Designing a minibinder against a Pseudomonadota integrase

This site on an integrase from Pseudomonadota poses a mixed chemical problem. Its helices, strands and loops place aromatic rings, prolines and leucines alongside acidic, basic and amide side chains. A binder must cover nonpolar surface without leaving buried polar groups short of partners.

The target, possibly a single domain of the protein: MTSLVSLRGEDDTLWAVIATAGRKSRVANVYRSRADALQDSAWRAQQVSAYEDWLRRSRQPVPHYSVAPIRRADLPKKWSPLPALGFLRGQFI

The starting binder, 70 residues long: MSLKEKVREELKGKSIKELFKLLIYWYKKFEEKGYDIDSREGTIFLTVNIEIAKRFQSKDGKSSYEDYLQ

Predicted starting complex, target first:
């Protein structure tokens, strides 16, 4: 009967930005808001599009991003954010 | 007013260069908390990250990134 307390709603569910490159996937970032996750994903996709030719000439997998709900328990214990591709050419993350 | 909303209001007046400096700072604070997404530091980091994303989506993302590097 304690299921009447909806803990799965705002506290238990996260919206993950999932990065897939080659055969590997990881959680790049998480948000409580689906809209924020979609916005992050769209930004990352823009950066990939800007550098796609460079990635292919360098023989690197082109990352793809998707958004999915996950539970807090599904987040790896040693999780950290994955920087957007454009940041790799900057001096941060 | 939530922490997220307070931070968003404060960020509206900041340049993209200022936002990247804040991102680096709050990324370190987020790391110190073990990347706890429920922490105050995590909330601030994610909010700064989204503000940057909004700025790049209202501009050519490639152009905006290159402009920051100048």
């Amino acid at each position: 009967m304690t299921s009447l307390v909806s803990l799965r709603g705002e506290d238990d569910t996260l919206w993950a930005v999932i990065a897939t490159a080659g055969r590997k996937s990881r959680v790049a970032n998480v948000y409580r808001s689906r809209a924020d996750a979609l916005q992050d994903s769209a930004w990352r996709a823009q950066q990939v599009s800007a550098y796609e030719d460079w990635l292919r000439r360098s023989r690197q997998p082109v990352p793809h991003y998707s958004v999915a709900p996950i539970r807090r328990a599904d987040l790896p214990k040693k999780w950290s954010p994955l920087p957007a591709l454009g940041f790799l050419r900057g001096q941060f993350i | 007013m939530s922490l997220k909303e307070k931070v968003r209001e404060e960020l509206k007046g900041k340049s993209i260069k200022e936002l990247f400096k804040l991102l680096i700072y709050w990324y370190k604070k987020f790391e110190e908390k073990g990347y706890d997404i429920d922490s105050r530091e995590g909330t601030i980091f994610l909010t700064v990250n989204i503000e940057i994303a909004k700025r790049f989506q209202s501009k050519d993302g490639k152009s905006s990134y290159e402009d920051y590097l100048q």

All structures and changes in binding described here come from computation, not from measurement. Each round edits the best design so far, and residues belong to the binder unless marked as the target's.

1. A53L is predicted to bind more weakly than the starting design. In helix 3, A53 rests against target W43, whereas the leucine variant cannot be placed reliably. A larger side chain may not fit so close to the ring. Alanine stays.

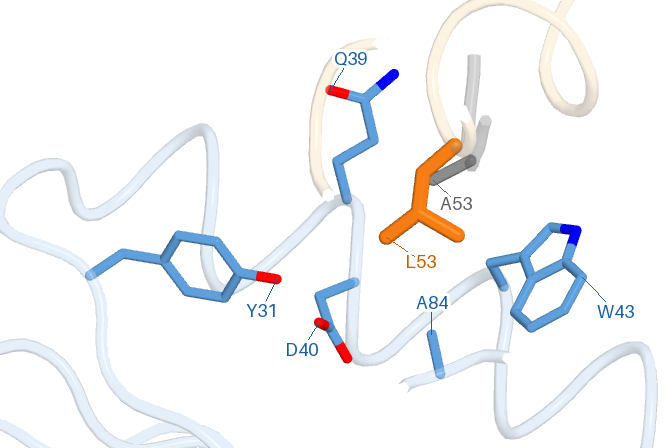
A53L near target Y31, D40 and W43, with the old side chain in gray, the new one in orange and target residues in blue. Each close-up shows one of several predicted models, with close polar atoms joined by dashes; the discussion ignores those that don't recur across predictions.

2. Y65D ranks lower and is dropped. In helix 4, Y65 lies against target Y51, but aspartate finds no lasting partner. Trading a broad ring for a short, charged group probably sacrifices useful nonpolar contact.

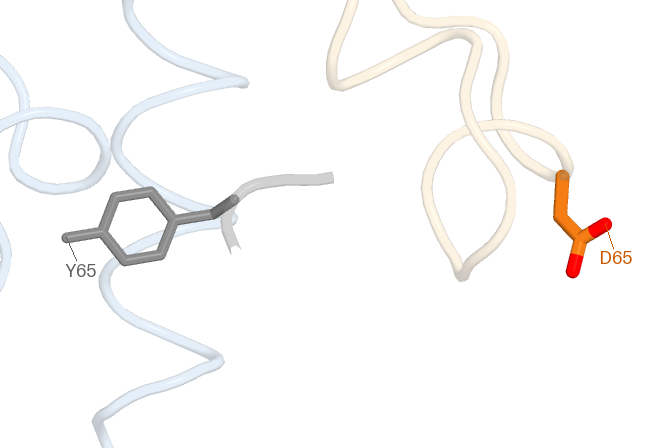
Y65D, with the old binder laid onto the new pose and no target residue near enough to draw.

3. With Y35W+A53L+K62S, predicted binding is weaker. Loop residue Y35 originally covers target W79, S80 and P81, A53 meets target W43, and K62 has no stable contact. The variant's pose is uncertain, and the set is discarded. Since A53L is unfavorable alone, we learn little about its companions.

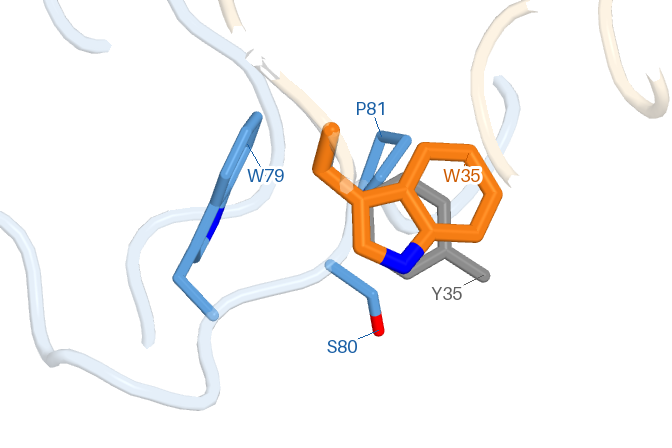
Y35W beside target W79, S80 and P81.

4. F45Y is predicted to bind much more tightly and is carried forward. In helix 3, phenylalanine leans on target P81, while tyrosine only grazes target P83 and A84. The added hydroxyl makes the ring's tip more polar, but these contacts do not explain so large a gain.

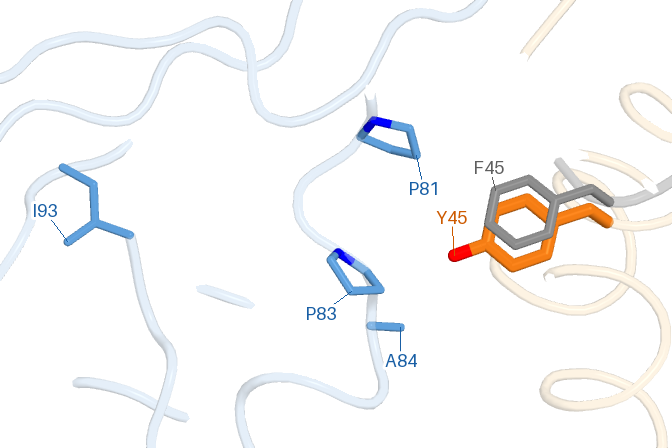
F45Y among target P81, P83, A84 and I93.

5. F30A+I50R+F56W ranks far lower than the best design so far and is rejected. Beforehand, F30 meets target P81, I50 sits against target Y31, D36 and D40, and F56 touches target W43 and makes a backbone hydrogen bond to target Q46. Afterward, no dependable pose emerges. Removing a ring, burying a charge or enlarging a ring could each be responsible.

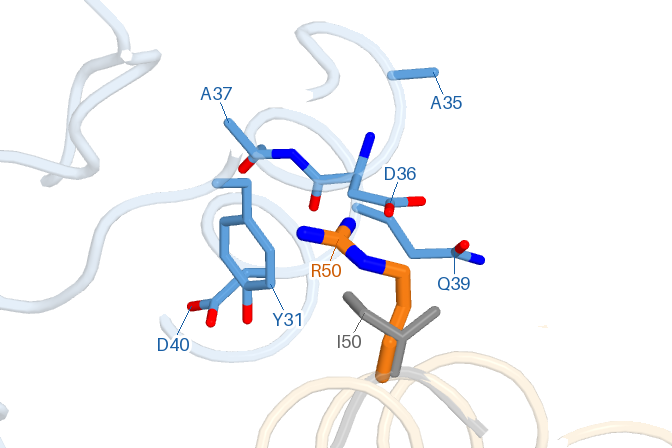
I50R laid onto the earlier design's pose, near target Y31, D36 and D40.

6. Q57L is predicted to be helpful and joins F45Y. Glutamine in helix 3 hydrogen-bonds to target Q39; leucine instead nestles against target Q39, A42 and W43. Covering this partly nonpolar stretch of helix seems worth more than a hydrogen bond that water could also supply.

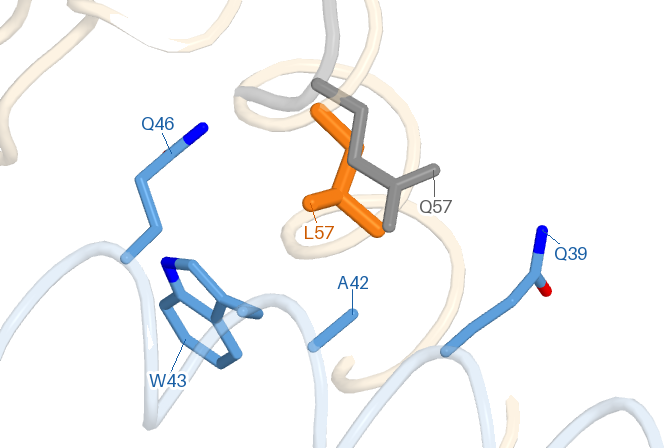
Q57L against target Q39, A42 and W43.

7. E66L leaves predicted binding about the same. The helix 4 glutamate only brushes target Y51, and leucine makes fuller contact with it. Extra nonpolar contact does not automatically bring a benefit, and E66 is retained.

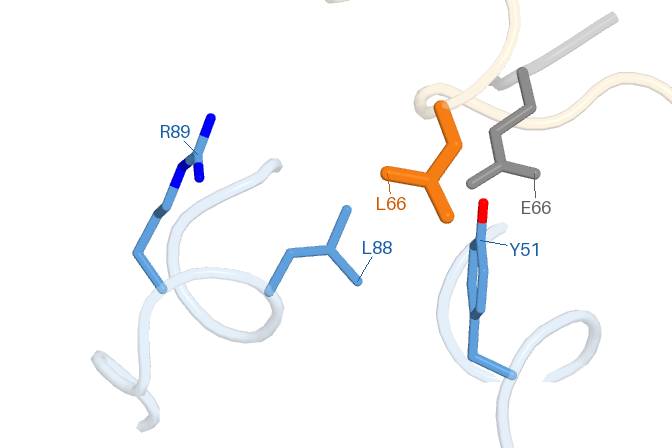
E66L near target Y51, L88 and R89.

8. A53L, now alongside F45Y and Q57L, is predicted to bind far more weakly. Where alanine touches only target W43, leucine also reaches target D40, A84 and L85. Elsewhere, T43 gains a hydrogen bond to target R32, and I52 and F56 meet target L85. However, N49 loses its hydrogen bond to target D40, and I52 leaves target W43. The added bulk appears to wedge the helix out of a better fit, so A53 stays.

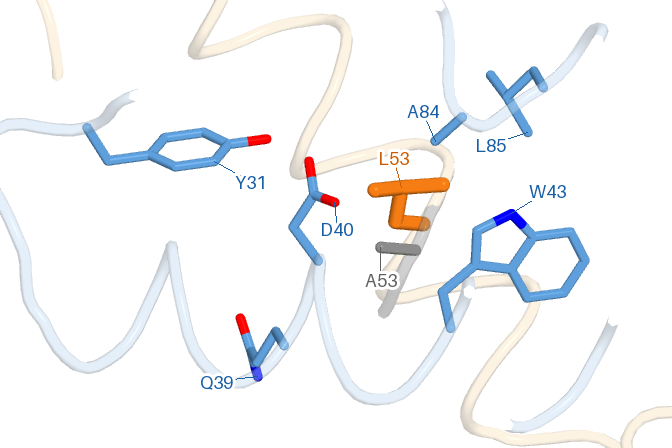
A53L among target D40, W43, A84 and L85.

9. K54E is predicted to be harmless, though no improvement, and is not adopted. Lysine in helix 3 lies along target Q39, which glutamate scarcely reaches. Neither forms a salt bridge with the target, perhaps explaining why reversing the charge matters so little.

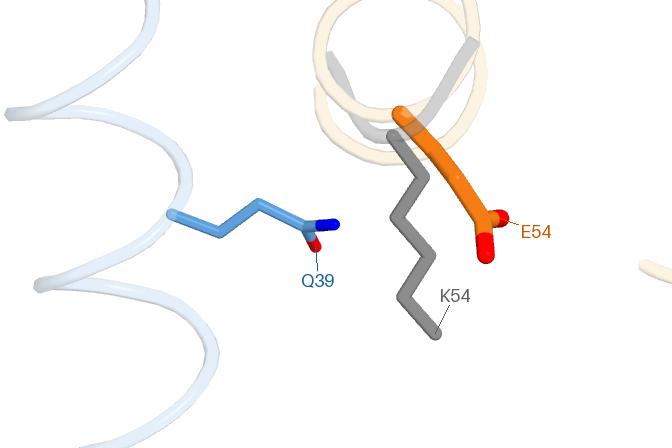
K54E beside target Q39.

10. D38K makes predicted binding much weaker. The loop aspartate forms salt bridges with target R32 and R72, and the lysine variant has no trustworthy placement. This charge reversal probably turns attraction to both arginines into repulsion. D38 remains.

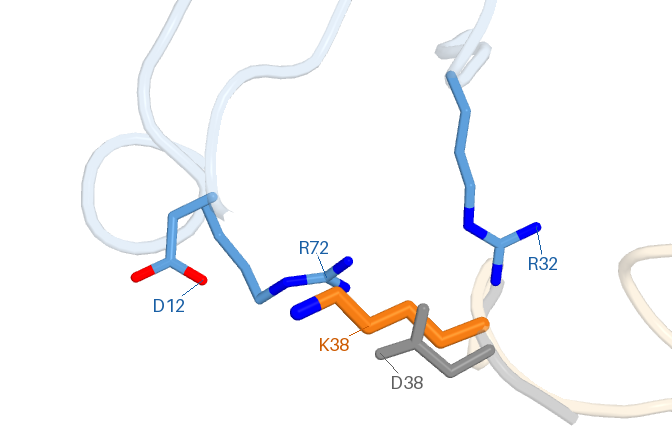
D38K laid onto the earlier design's pose, near target D12, R32 and R72.

11. A53P is far less likely to bind, by the model, and is set aside. Alanine's fit against target W43 gives way to an unresolved pose. Proline lacks the backbone NH needed for helical hydrogen bonding, so it plausibly distorts helix 3 within the interface.

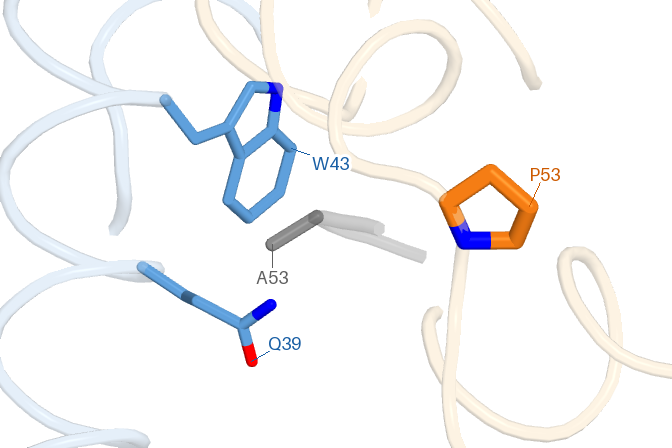
A53P laid onto the earlier design's pose, beside target Q39 and W43.

12. A53F ranks far lower. Phenylalanine touches target D40 as well as W43, and Y65 gains contact with that tryptophan. As in round 8, though, N49 loses its bond to target D40 and I52 parts from target W43. The same losses with two bulky residues suggest that there is little room here, and alanine is kept.

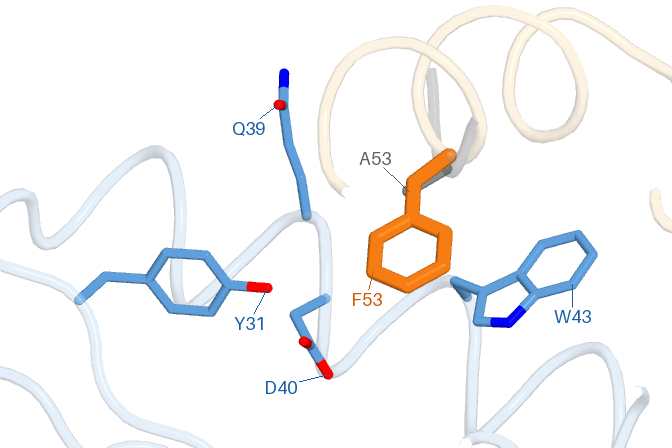
A53F among target Y31, Q39, D40 and W43.

13. K4Y+L46Q+F56Y is predicted to be harmful and is not kept. In helix 1, position 4 exchanges a salt bridge with target D36 for a hydrogen bond. Glutamine at binder position 46 preserves leucine's contact with target Y31 and adds hydrogen bonds to target N29 and the target V30 backbone. Y56 stays on target W43 and adds target Q47. The lost charge pair or the cost of stripping water from polar groups might outweigh these additions, but no edit is isolated.

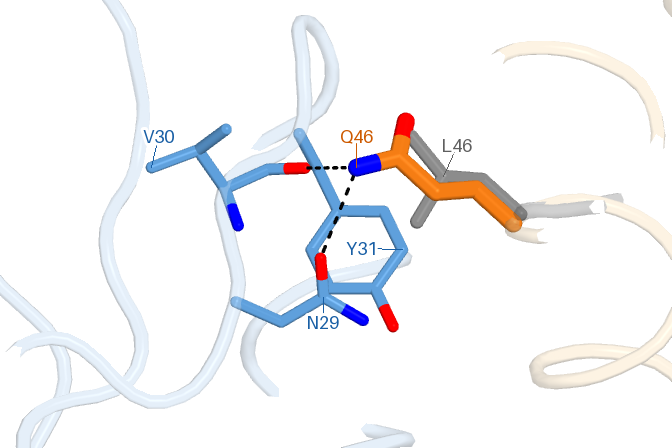
L46Q beside target N29, V30 and Y31.

14. Y65L ranks about level with the best design so far, so tyrosine stays. Y65, modelled by now against target F87 and F92, gives way to a leucine touching target Q47, Y51 and L85. Together with round 2, this suggests that nonpolar surface matters more here than a particular shape.

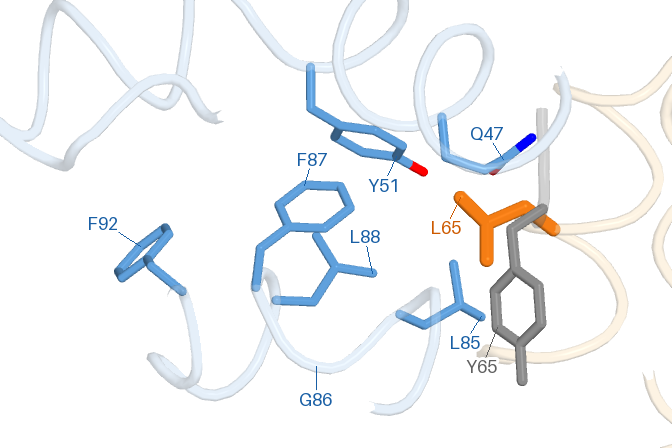
Y65L among target Q47, Y51, L85, F87 and F92.

15. For Y27F+D38E+L46Y, predicted binding is much weaker, and the set is dropped. F27 keeps tyrosine's contact with target P81 and adds target P83, E38 still pairs with target R32 and R72, and Y46 still meets target Y31. These contacts do not account for the loss, nor can any single edit be blamed.

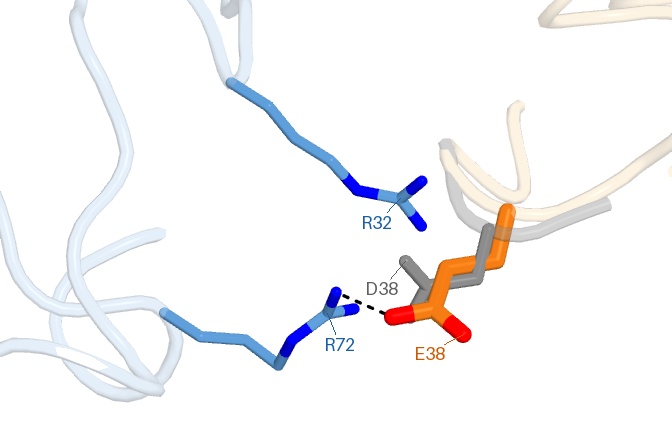
D38E with target R32 and R72.

16. N49A+I50V+S63P is predicted to bind more weakly and is rejected. N49 in helix 3 hydrogen-bonds to target Y31 and D40, whereas alanine merely skims that tyrosine. V50 retains target Y31 and D36 but loses target D40. In the loop, P63 meets target Q46, where serine had no regular partner. The missing hydrogen bonds are a plausible cause, although the edits come together.

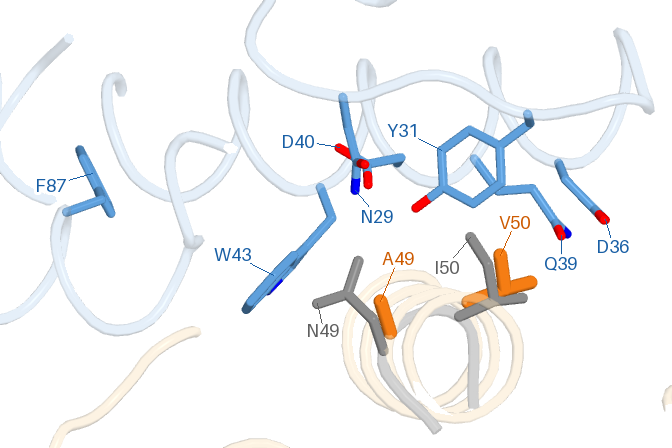
I50V and N49A near target Y31, D36 and D40.

17. I50V+K54R+S63P is predicted to bind more tightly and is carried forward. V50 again keeps target Y31 and D36 while losing target D40, and position 63 has no lasting contact before or after. R54 preserves lysine's packing against target Q39, adding a hydrogen bond to it and a salt bridge with target D36. Y27 also gains target P83. This variant differs from that of round 16 only in having N49 and R54, so keeping the asparagine, adding arginine's far-reaching charged group, or both, likely separates the outcomes.

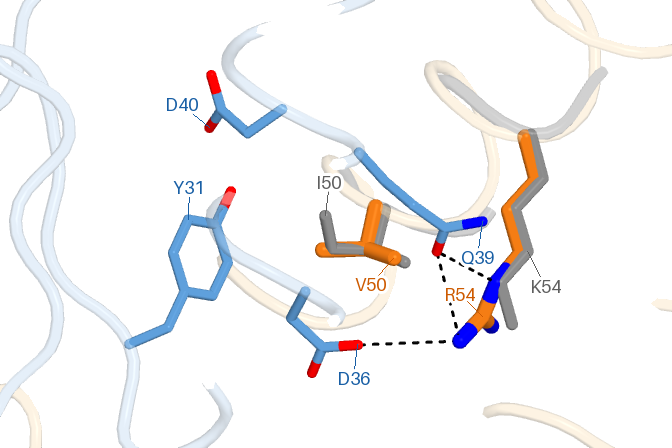
I50V and K54R near target Y31, D36, Q39 and D40.

18. Y35E is predicted to be very harmful. Tyrosine spans target W79, S80 and P81, but glutamate misses the proline. Elsewhere, I24 gains target L85 and Y65 gains target L88, while Y68 loses target L85. A carboxylate is probably a poor substitute for a flat ring on this largely nonpolar loop, and Y35 stays.

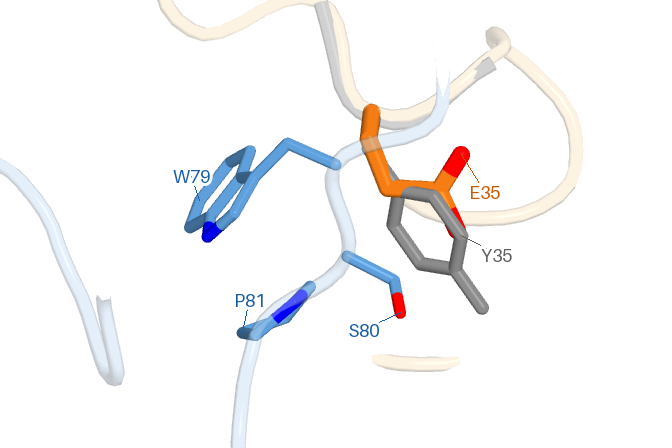
Y35E beside target W79, S80 and P81.

19. I24K leaves predicted binding essentially unchanged and is not adopted. Neither side chain at this helix 2 position holds a steady contact with the target, which may be why the new charge is tolerated.

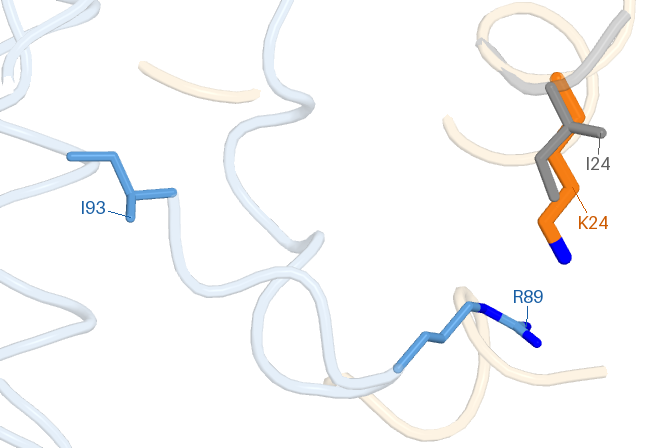
I24K with target R89 and I93.

The best design overall comes from round 17 and carries F45Y+I50V+K54R+Q57L+S63P. It ranks far higher than the starting design, and its interface is predicted with confidence.

Its sequence: MSLKEKVREELKGKSIKELFKLLIYWYKKFEEKGYDIDSREGTIYLTVNVEIARRFLSKDGKPSYEDYLQ

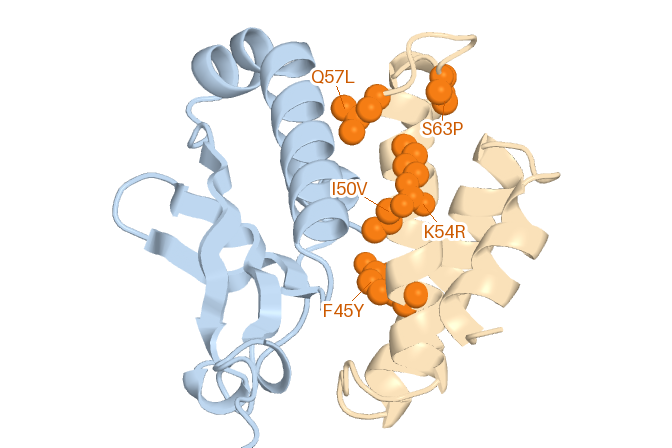
The whole final complex, with the target pale blue, the binder pale orange and side chains that differ from the start as orange spheres.

The predictions favor an interface built around helix 3. I52, A53, F56 and L57 surround target W43, with a nonpolar leucine preferred to glutamine at 57 and a small alanine preferred at 53. Beside them lies a polar network: N49 bonds to target Y31 and D40, K4 and R54 pair with target D36, and R54 also bonds to target Q39. L46 and V50 cover target Y31. The individual contributions of these last residues are less certain, because most were changed only in combination. Tyrosine is strongly favored over phenylalanine at 45, for reasons the contacts leave open.

Beyond that helix, the predictions favor aspartate at 38, facing target R32 and R72, and tyrosine at 35, which joins Y27 and F30 around target P81. Position 65 accepts tyrosine or leucine. The changes to avoid, by the model, are bulk or proline at 53, a positive charge at 38, and an acidic side chain at 35 or 65.